# Tuning a nanobody against a Streptomyces DUF3263 protein

The target is a DUF3263 domain-containing protein from an unclassified Streptomyces.

Target sequence: MEITELSERDRAVLDIAGRTFTGPGPRERVIRERLGLSPTAYFQLLNALLDDPRAVSYAPGTVNRLRRERERLRDER

Starting nanobody, numbered sequentially along the chain: QVQLQESGGGLVQAGGSLRLSCAASGSNISGSAMGWYRQAPGKQREFVAISFLELKEYAGSVKGRFTISRDNAKNTVYLQMNSLEPEDTAVYYCNVGERKSDYWGQGTQVTVSA

All structures and binding effects described here are computed by a model, and none has been measured.

## Trial 1: I50L

The swap I50L, in CDR2, makes the nanobody less likely to bind, by the model. Its Ile50 rests against Pro39, Thr40 and Phe43, on a single helix of the target. With leucine the model cannot settle on a binding arrangement, so there are no new contacts to inspect. The two side chains are equally large and greasy but branch at different carbons, which suggests that shape matters here. The starting sequence remains the best design so far.

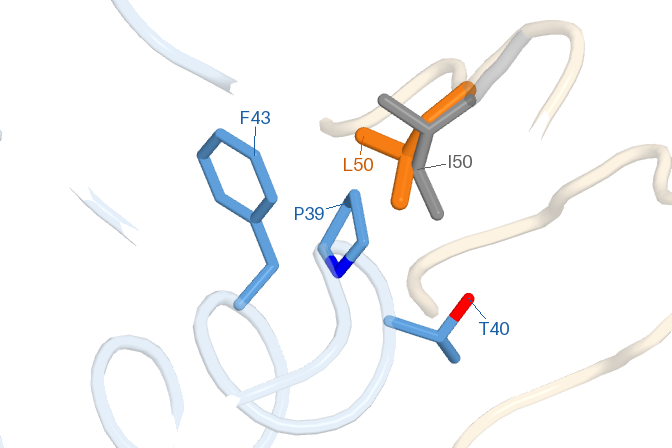
I50L beside target Pro39, Thr40 and Phe43, with the old side chain in gray, the new one in orange and the target's residues in blue. The close-ups each come from a single predicted structure, whose polar contacts are dashed; the discussion ignores those that don't recur across predictions.

## Trial 2: L53F + R99T

With L53F + R99T, the model finds binding less likely. The binder's Leu53, in CDR2, lies against target Arg70 and Leu73, while Arg99, in CDR3, only grazes target Gln44. The variant yields no reliable complex. A rigid ring may fit poorly where the leucine sat, but the arginine goes at the same time and I cannot separate the effects. Neither swap is kept.

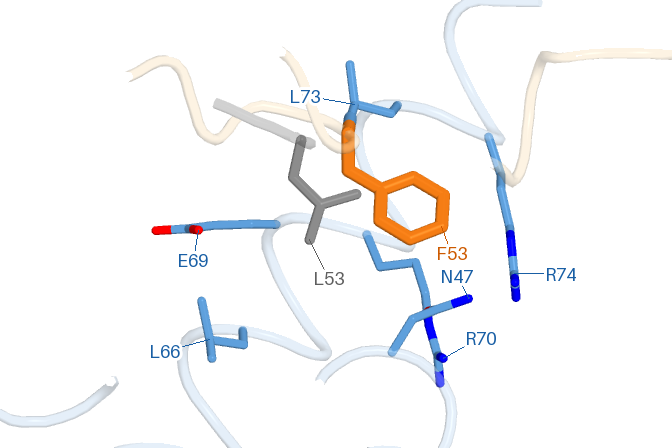
L53F with target Asn47, Leu66, Glu69, Arg70, Leu73 and Arg74.

## Trial 3: G31T

G31T, in CDR1, leaves the design far more likely to bind in the model. The binder's Gly31 offers only a backbone hydrogen bond to target Asn47. Threonine preserves that bond and adds a side chain that leans against target Arg70 and Arg74.

Arginine has a long hydrocarbon stem beneath its charged tip, and a small, partly polar residue can sit comfortably along it. Threonine also restricts the backbone more than glycine does, so the gain may come from both added contact and a steadier loop. This becomes the best design so far.

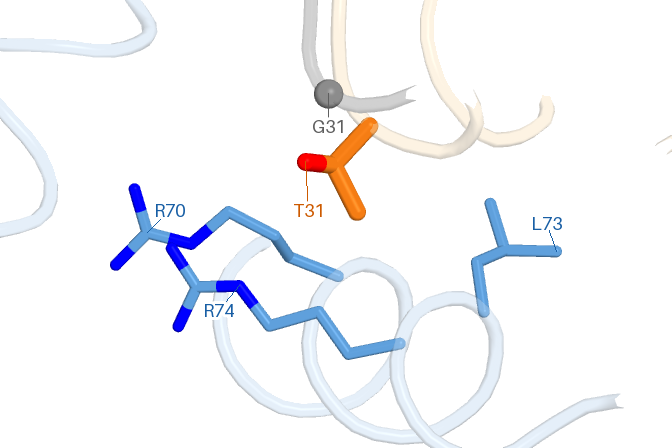
G31T with target Arg70, Leu73 and Arg74.

## Trial 4: I29V + E57M

The pair I29V + E57M raises the predicted likelihood of binding. Binder position 29, in CDR1, has no consistent contact with the target as either isoleucine or valine. In CDR2, Glu57 forms a salt bridge with target Arg27. Methionine gives up the charge pairing but stays against Arg27 and reaches target Glu28, Ile31, Pro39 and Phe43 as well. Elsewhere, the binder's Asn95 fits less snugly against target Thr40.

A flexible, nonpolar side chain plausibly suits this largely hydrophobic patch, and it removes a negative charge from the neighbourhood of Glu28. The contacts point toward Met57, although the valine could be helping through the shape of its loop. Both swaps are carried forward.

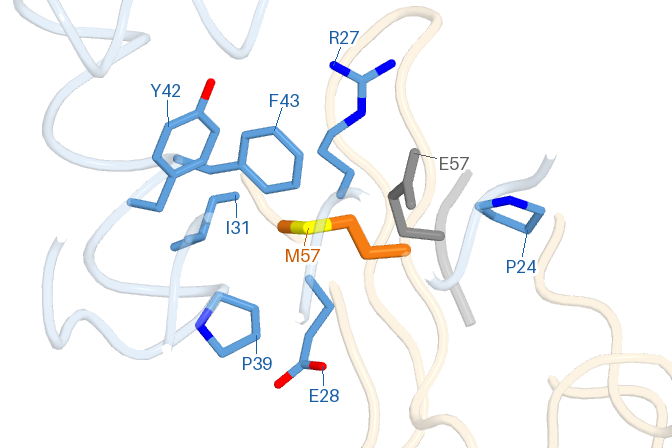
E57M with target Pro24, Arg27, Glu28, Ile31, Pro39, Tyr42 and Phe43.

## Trial 5: N28S + F52R

By the model, N28S + F52R is far less likely to bind than the best design so far. The binder's Asn28, in CDR1, touches target Arg77, and Phe52, in CDR2, lies across target Phe43, Leu46, Asn47 and Leu50. After the swaps, no dependable placement emerges. I suspect the arginine, which would bring a charge onto a mostly oily surface, but this pair cannot establish that. Both are dropped.

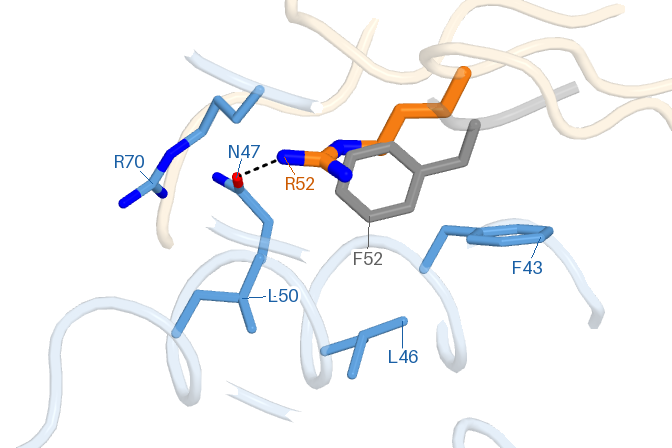
F52R with target Phe43, Leu46, Asn47, Leu50 and Arg70.

## Trial 6: K100G

K100G, in CDR3, lowers the modelled chance of binding. Lysine and glycine alike only brush target Gln44, and the differences appear elsewhere. The binder's Arg99 loses a salt bridge to target Asp51. Its Glu54 leaves target Arg65 and Leu66 to pair with Arg72, while Leu53 picks up target Glu69 and Leu73.

The local contacts do not explain the decline. Glycine may loosen CDR3 enough to change how the whole nanobody sits. Lys100 stays.

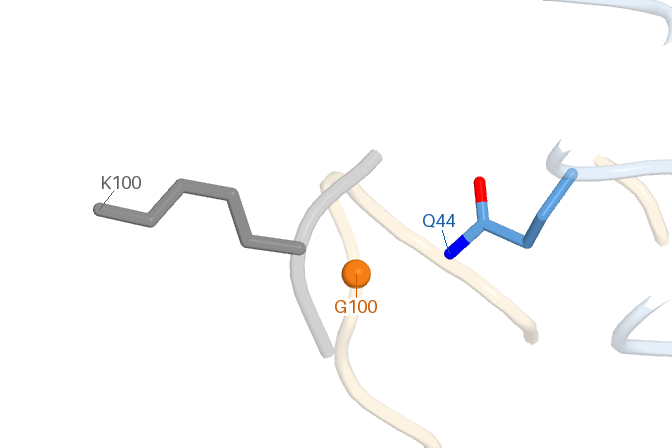
K100G beside target Gln44.

## Trial 7: I50F

Binding becomes far less likely, in the model, with I50F. Phenylalanine meets the same target residues as the binder's isoleucine, namely Pro39, Thr40 and Phe43. Over in CDR3, however, Glu98 loses a backbone hydrogen bond with target Gln44, and Arg99 loses its bridge to target Asp51.

My reading is that the ring is the wrong shape for the space and disturbs the neighbouring contacts. Touching the same residues does not guarantee an equally good fit. The swap is discarded.

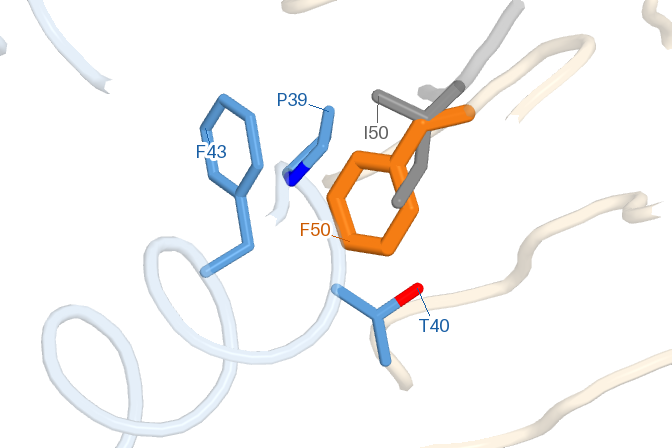
I50F with target Pro39, Thr40 and Phe43.

## Trial 8: I50L + L53W

Combining I50L + L53W gives a design that the model considers far less likely to bind. Leu50 of the binder keeps the isoleucine's partners. Its Leu53 now lies against target Leu66 and Arg70, and tryptophan extends that footprint to Leu50, Glu69 and Leu73 of the target.

The nanobody shifts as well. Its Met57 gains target Pro24, but Phe47 parts from target Glu28, Phe52 from target Leu46, and Glu54 from its salt bridge with target Arg65. The bulky ring may gain its contacts by displacing others. Since I50L was already unfavorable alone in an earlier design, the tryptophan cannot take all the blame. Neither is retained.

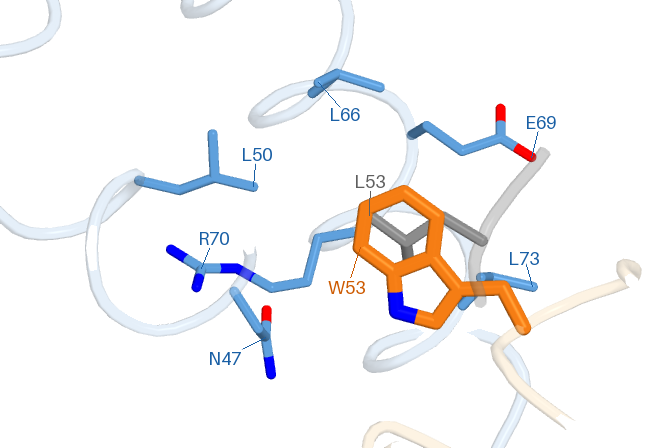
L53W with target Asn47, Leu50, Leu66, Glu69, Arg70 and Leu73.

## Trial 9: S27W + N95T

After S27W + N95T, the design is about as likely to bind as before, by the model. Binder residue 27, in CDR1, finds no lasting partner on the target even as tryptophan. In CDR3, Asn95 hydrogen-bonds to target Thr40, whereas the shorter threonine hardly reaches it. The binder's Met57 adds a contact with target Tyr42.

The Asn95 bond therefore seems dispensable, unless something else in this variant offsets its loss. The best design so far is unchanged.

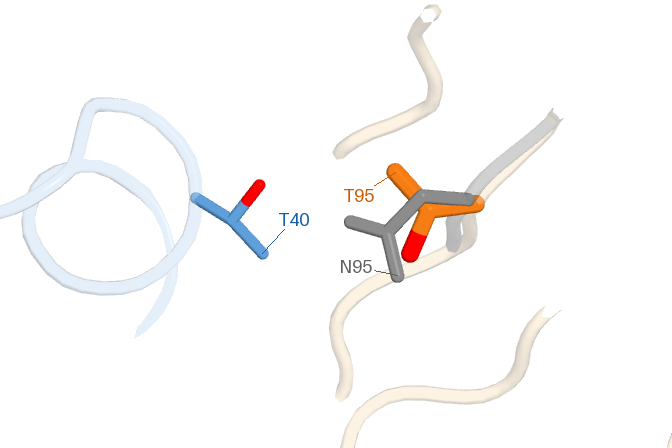
N95T beside target Thr40.

## Trial 10: F52S

F52S sharply reduces the predicted likelihood of binding. The binder's Phe52 covers target Phe43, Leu46, Asn47 and Leu50, and with serine the model no longer places the nanobody with any certainty. A small hydroxyl side chain would presumably leave most of that surface uncovered. This single swap shows that losing the phenylalanine is costly without any change at position 28, and Phe52 is kept.

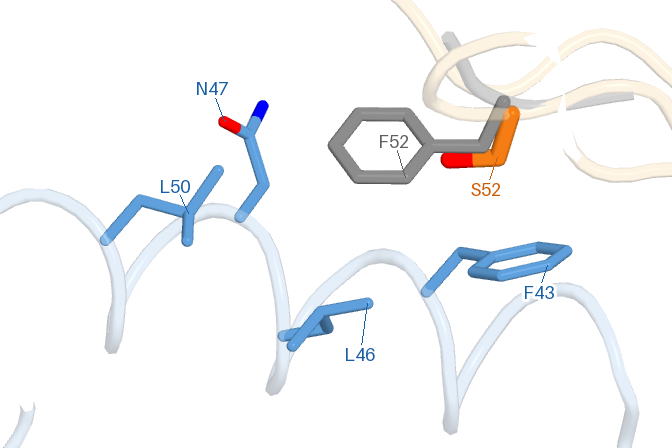
F52S, laid onto the earlier design's pose, with target Phe43, Leu46, Asn47 and Leu50.

## Trial 11: I50T

The model rates I50T far less likely to bind. Threonine still touches target Pro39 and Phe43, and it replaces the isoleucine's nonpolar contact with Thr40 by a hydrogen bond. In the binder's CDR3, Asp102 gains a hydrogen bond to target Gln44 while Ser101 loses a backbone one.

Threonine branches like isoleucine but is smaller and more polar, and its new bond apparently does not repay the lost hydrophobic bulk. Taken with leucine and phenylalanine, this suggests that the site needs isoleucine's particular combination of size, shape and greasiness. Ile50 stays.

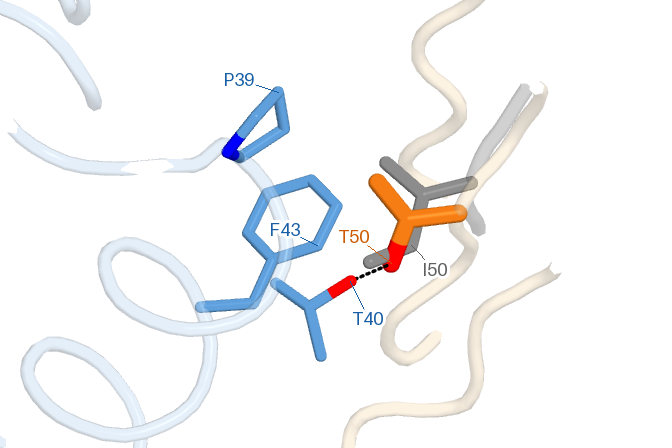
I50T with target Pro39, Thr40 and Phe43.

## Trial 12: F52I

With F52I, the computed chance of binding falls steeply. The binder gives up the ring that spans target Phe43, Leu46, Asn47 and Leu50, and the predicted complex becomes too uncertain to read. Isoleucine is strongly hydrophobic, so that property alone is evidently insufficient. The arginine, serine and isoleucine variants all lack a broad, flat aromatic face, which is probably what this patch rewards. The swap is not kept.

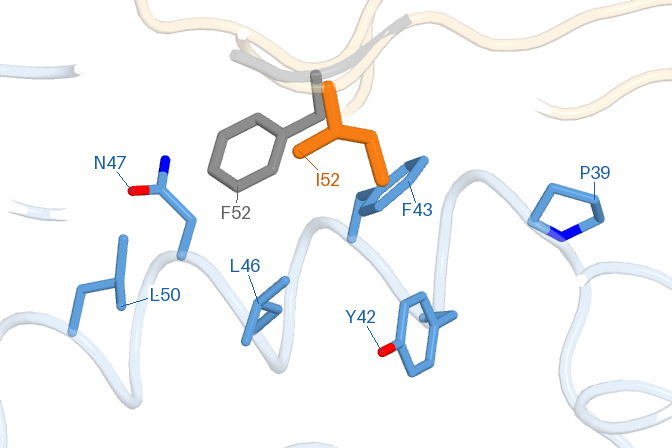
F52I, laid onto the earlier design's pose, with target Pro39, Tyr42, Phe43, Leu46, Asn47 and Leu50.

## Trial 13: S32Y

S32Y, in CDR1, makes binding more likely according to the model. The binder's Ser32 has no regular contact with the target, and tyrosine only skims Asn47. Nearby, binder Leu53 gains target Glu69, and binder Glu54 is no longer close to that same negatively charged residue. Thr31 of the binder loses touch with target Arg74.

The tyrosine's own contact seems too slight to explain the improvement. It may brace the loops in a way that eases the repulsion between the glutamates, though that is an inference. This is now the best design so far.

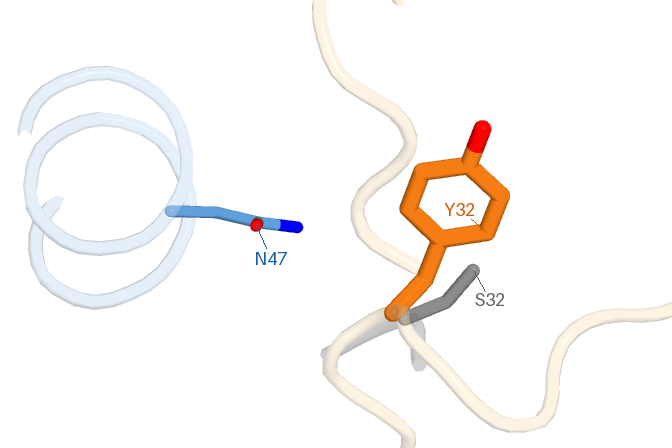
S32Y beside target Asn47.

## Trial 14: A33Y

A33Y, also in CDR1, leaves the nanobody less likely to bind in the prediction. Its Ala33 sits against target Phe43. Tyrosine keeps that contact, adds Thr40 and Gln44, and hydrogen-bonds to Gln44, while binder Arg99 gains target Ala48.

The price is paid in backbone hydrogen bonds: binder Thr31 loses its bond with target Asn47, and binder Glu98 and Ser101 lose theirs with Gln44. The small alanine probably lets both loops draw close to the helix, where the ring gets in their way. Ala33 remains.

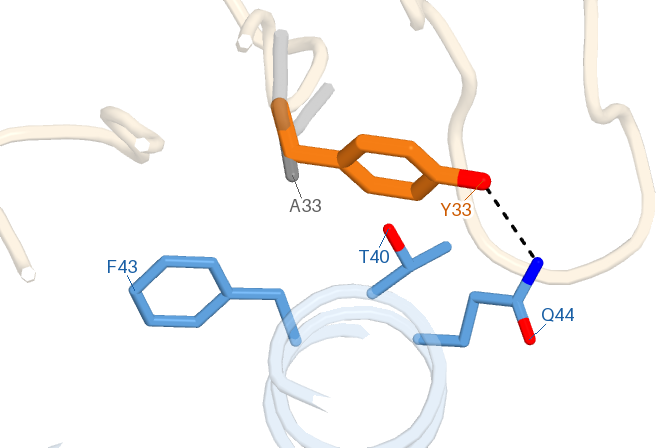
A33Y with target Thr40, Phe43 and Gln44.

## Trial 15: R99G

R99G, in CDR3, leaves the modelled likelihood of binding essentially unchanged. The binder's Arg99 bridges to target Asp51 but also lies near the positive charges of target Arg70 and Arg74. Glycine removes both attraction and repulsion, and it makes a backbone hydrogen bond with target Gln44 as binder Glu98 loses one. These exchanges may roughly cancel, since a salt bridge surrounded by like charges need not be worth much. The design keeps Arg99.

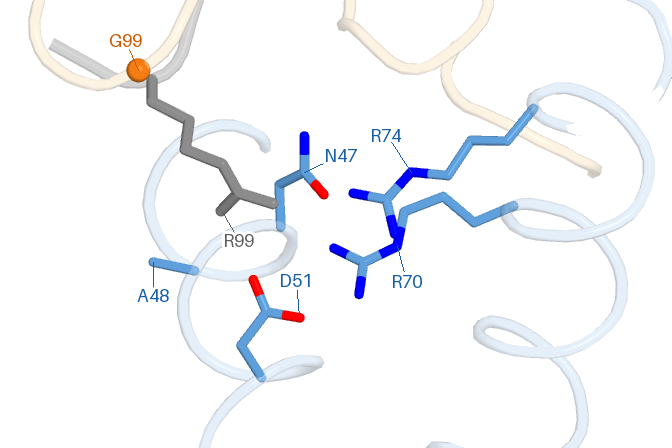
R99G with target Asn47, Ala48, Asp51, Arg70 and Arg74.

## Trial 16: I50F + N95L

The model judges I50F + N95L far less likely to bind. The binder's Phe50 retains target Thr40 and Phe43 but misses Pro39, and Leu95 touches Thr40 without the asparagine's hydrogen bond. Framework Tyr37 loses its bond to the backbone of Thr40, and binder Asn28 leaves target Arg77. New contacts, from binder Phe52 to target Leu50 and from binder Asp102 to target Gln44, do not rescue the design.

I50F was already very damaging alone in an earlier design, so this says little about leucine at 95. Neither swap is adopted.

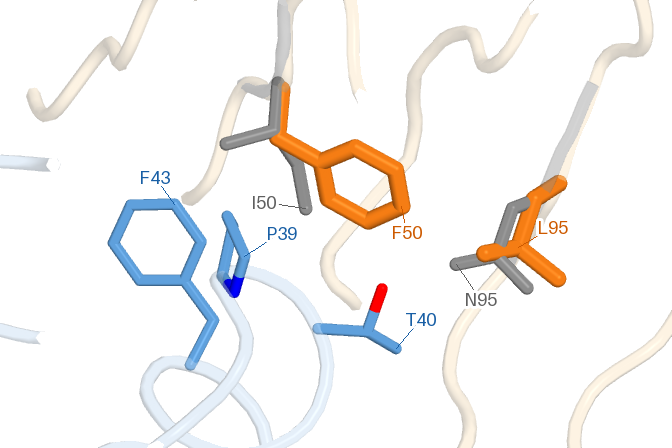
I50F + N95L with target Pro39, Thr40 and Phe43.

## The final design

The overall best is the design from trial 13, carrying I29V + G31T + S32Y + E57M. The model places it confidently and finds it far more likely to bind than the starting nanobody.

Final sequence: QVQLQESGGGLVQAGGSLRLSCAASGSNVSTYAMGWYRQAPGKQREFVAISFLELKMYAGSVKGRFTISRDNAKNTVYLQMNSLEPEDTAVYYCNVGERKSDYWGQGTQVTVSA

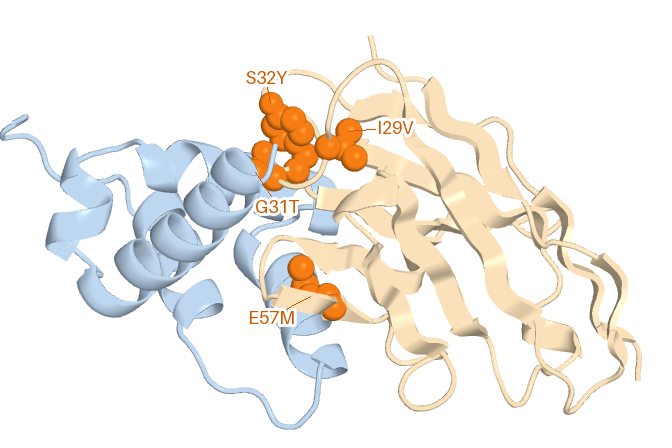
The whole final complex, with the target in pale blue, the binder in pale orange and the side chains that differ from the start as orange spheres.

## What this target wants from a binder

The predictions favor a close, mostly hydrophobic fit around target Phe43 and its helix. The binder positions that carry it are 50, best as isoleucine, and 52, best as phenylalanine, with a small alanine at 33. Flexible methionine at 57 appears to suit the adjoining patch around target Ile31 and Pro39, although it was only tried together with Val29. Threonine at 31 and tyrosine at 32 each improve predicted binding, the latter probably indirectly.

Polar contacts surround this core in the model. Binder Tyr37 and Asn95 bond to target Thr40, CDR3 makes backbone bonds with target Gln44, and binder Glu54 pairs with target Arg65. The side chains at 95 and 99 look more negotiable than those of the core.

The predictions disfavor reshaping position 50, removing the ring at 52, crowding 33 with tyrosine and putting glycine at 100. Aromatic residues at 53 also fare poorly, though only in paired swaps, so leucine is the safer choice. Above all, they favor additions that leave the central fit and its backbone hydrogen bonds intact.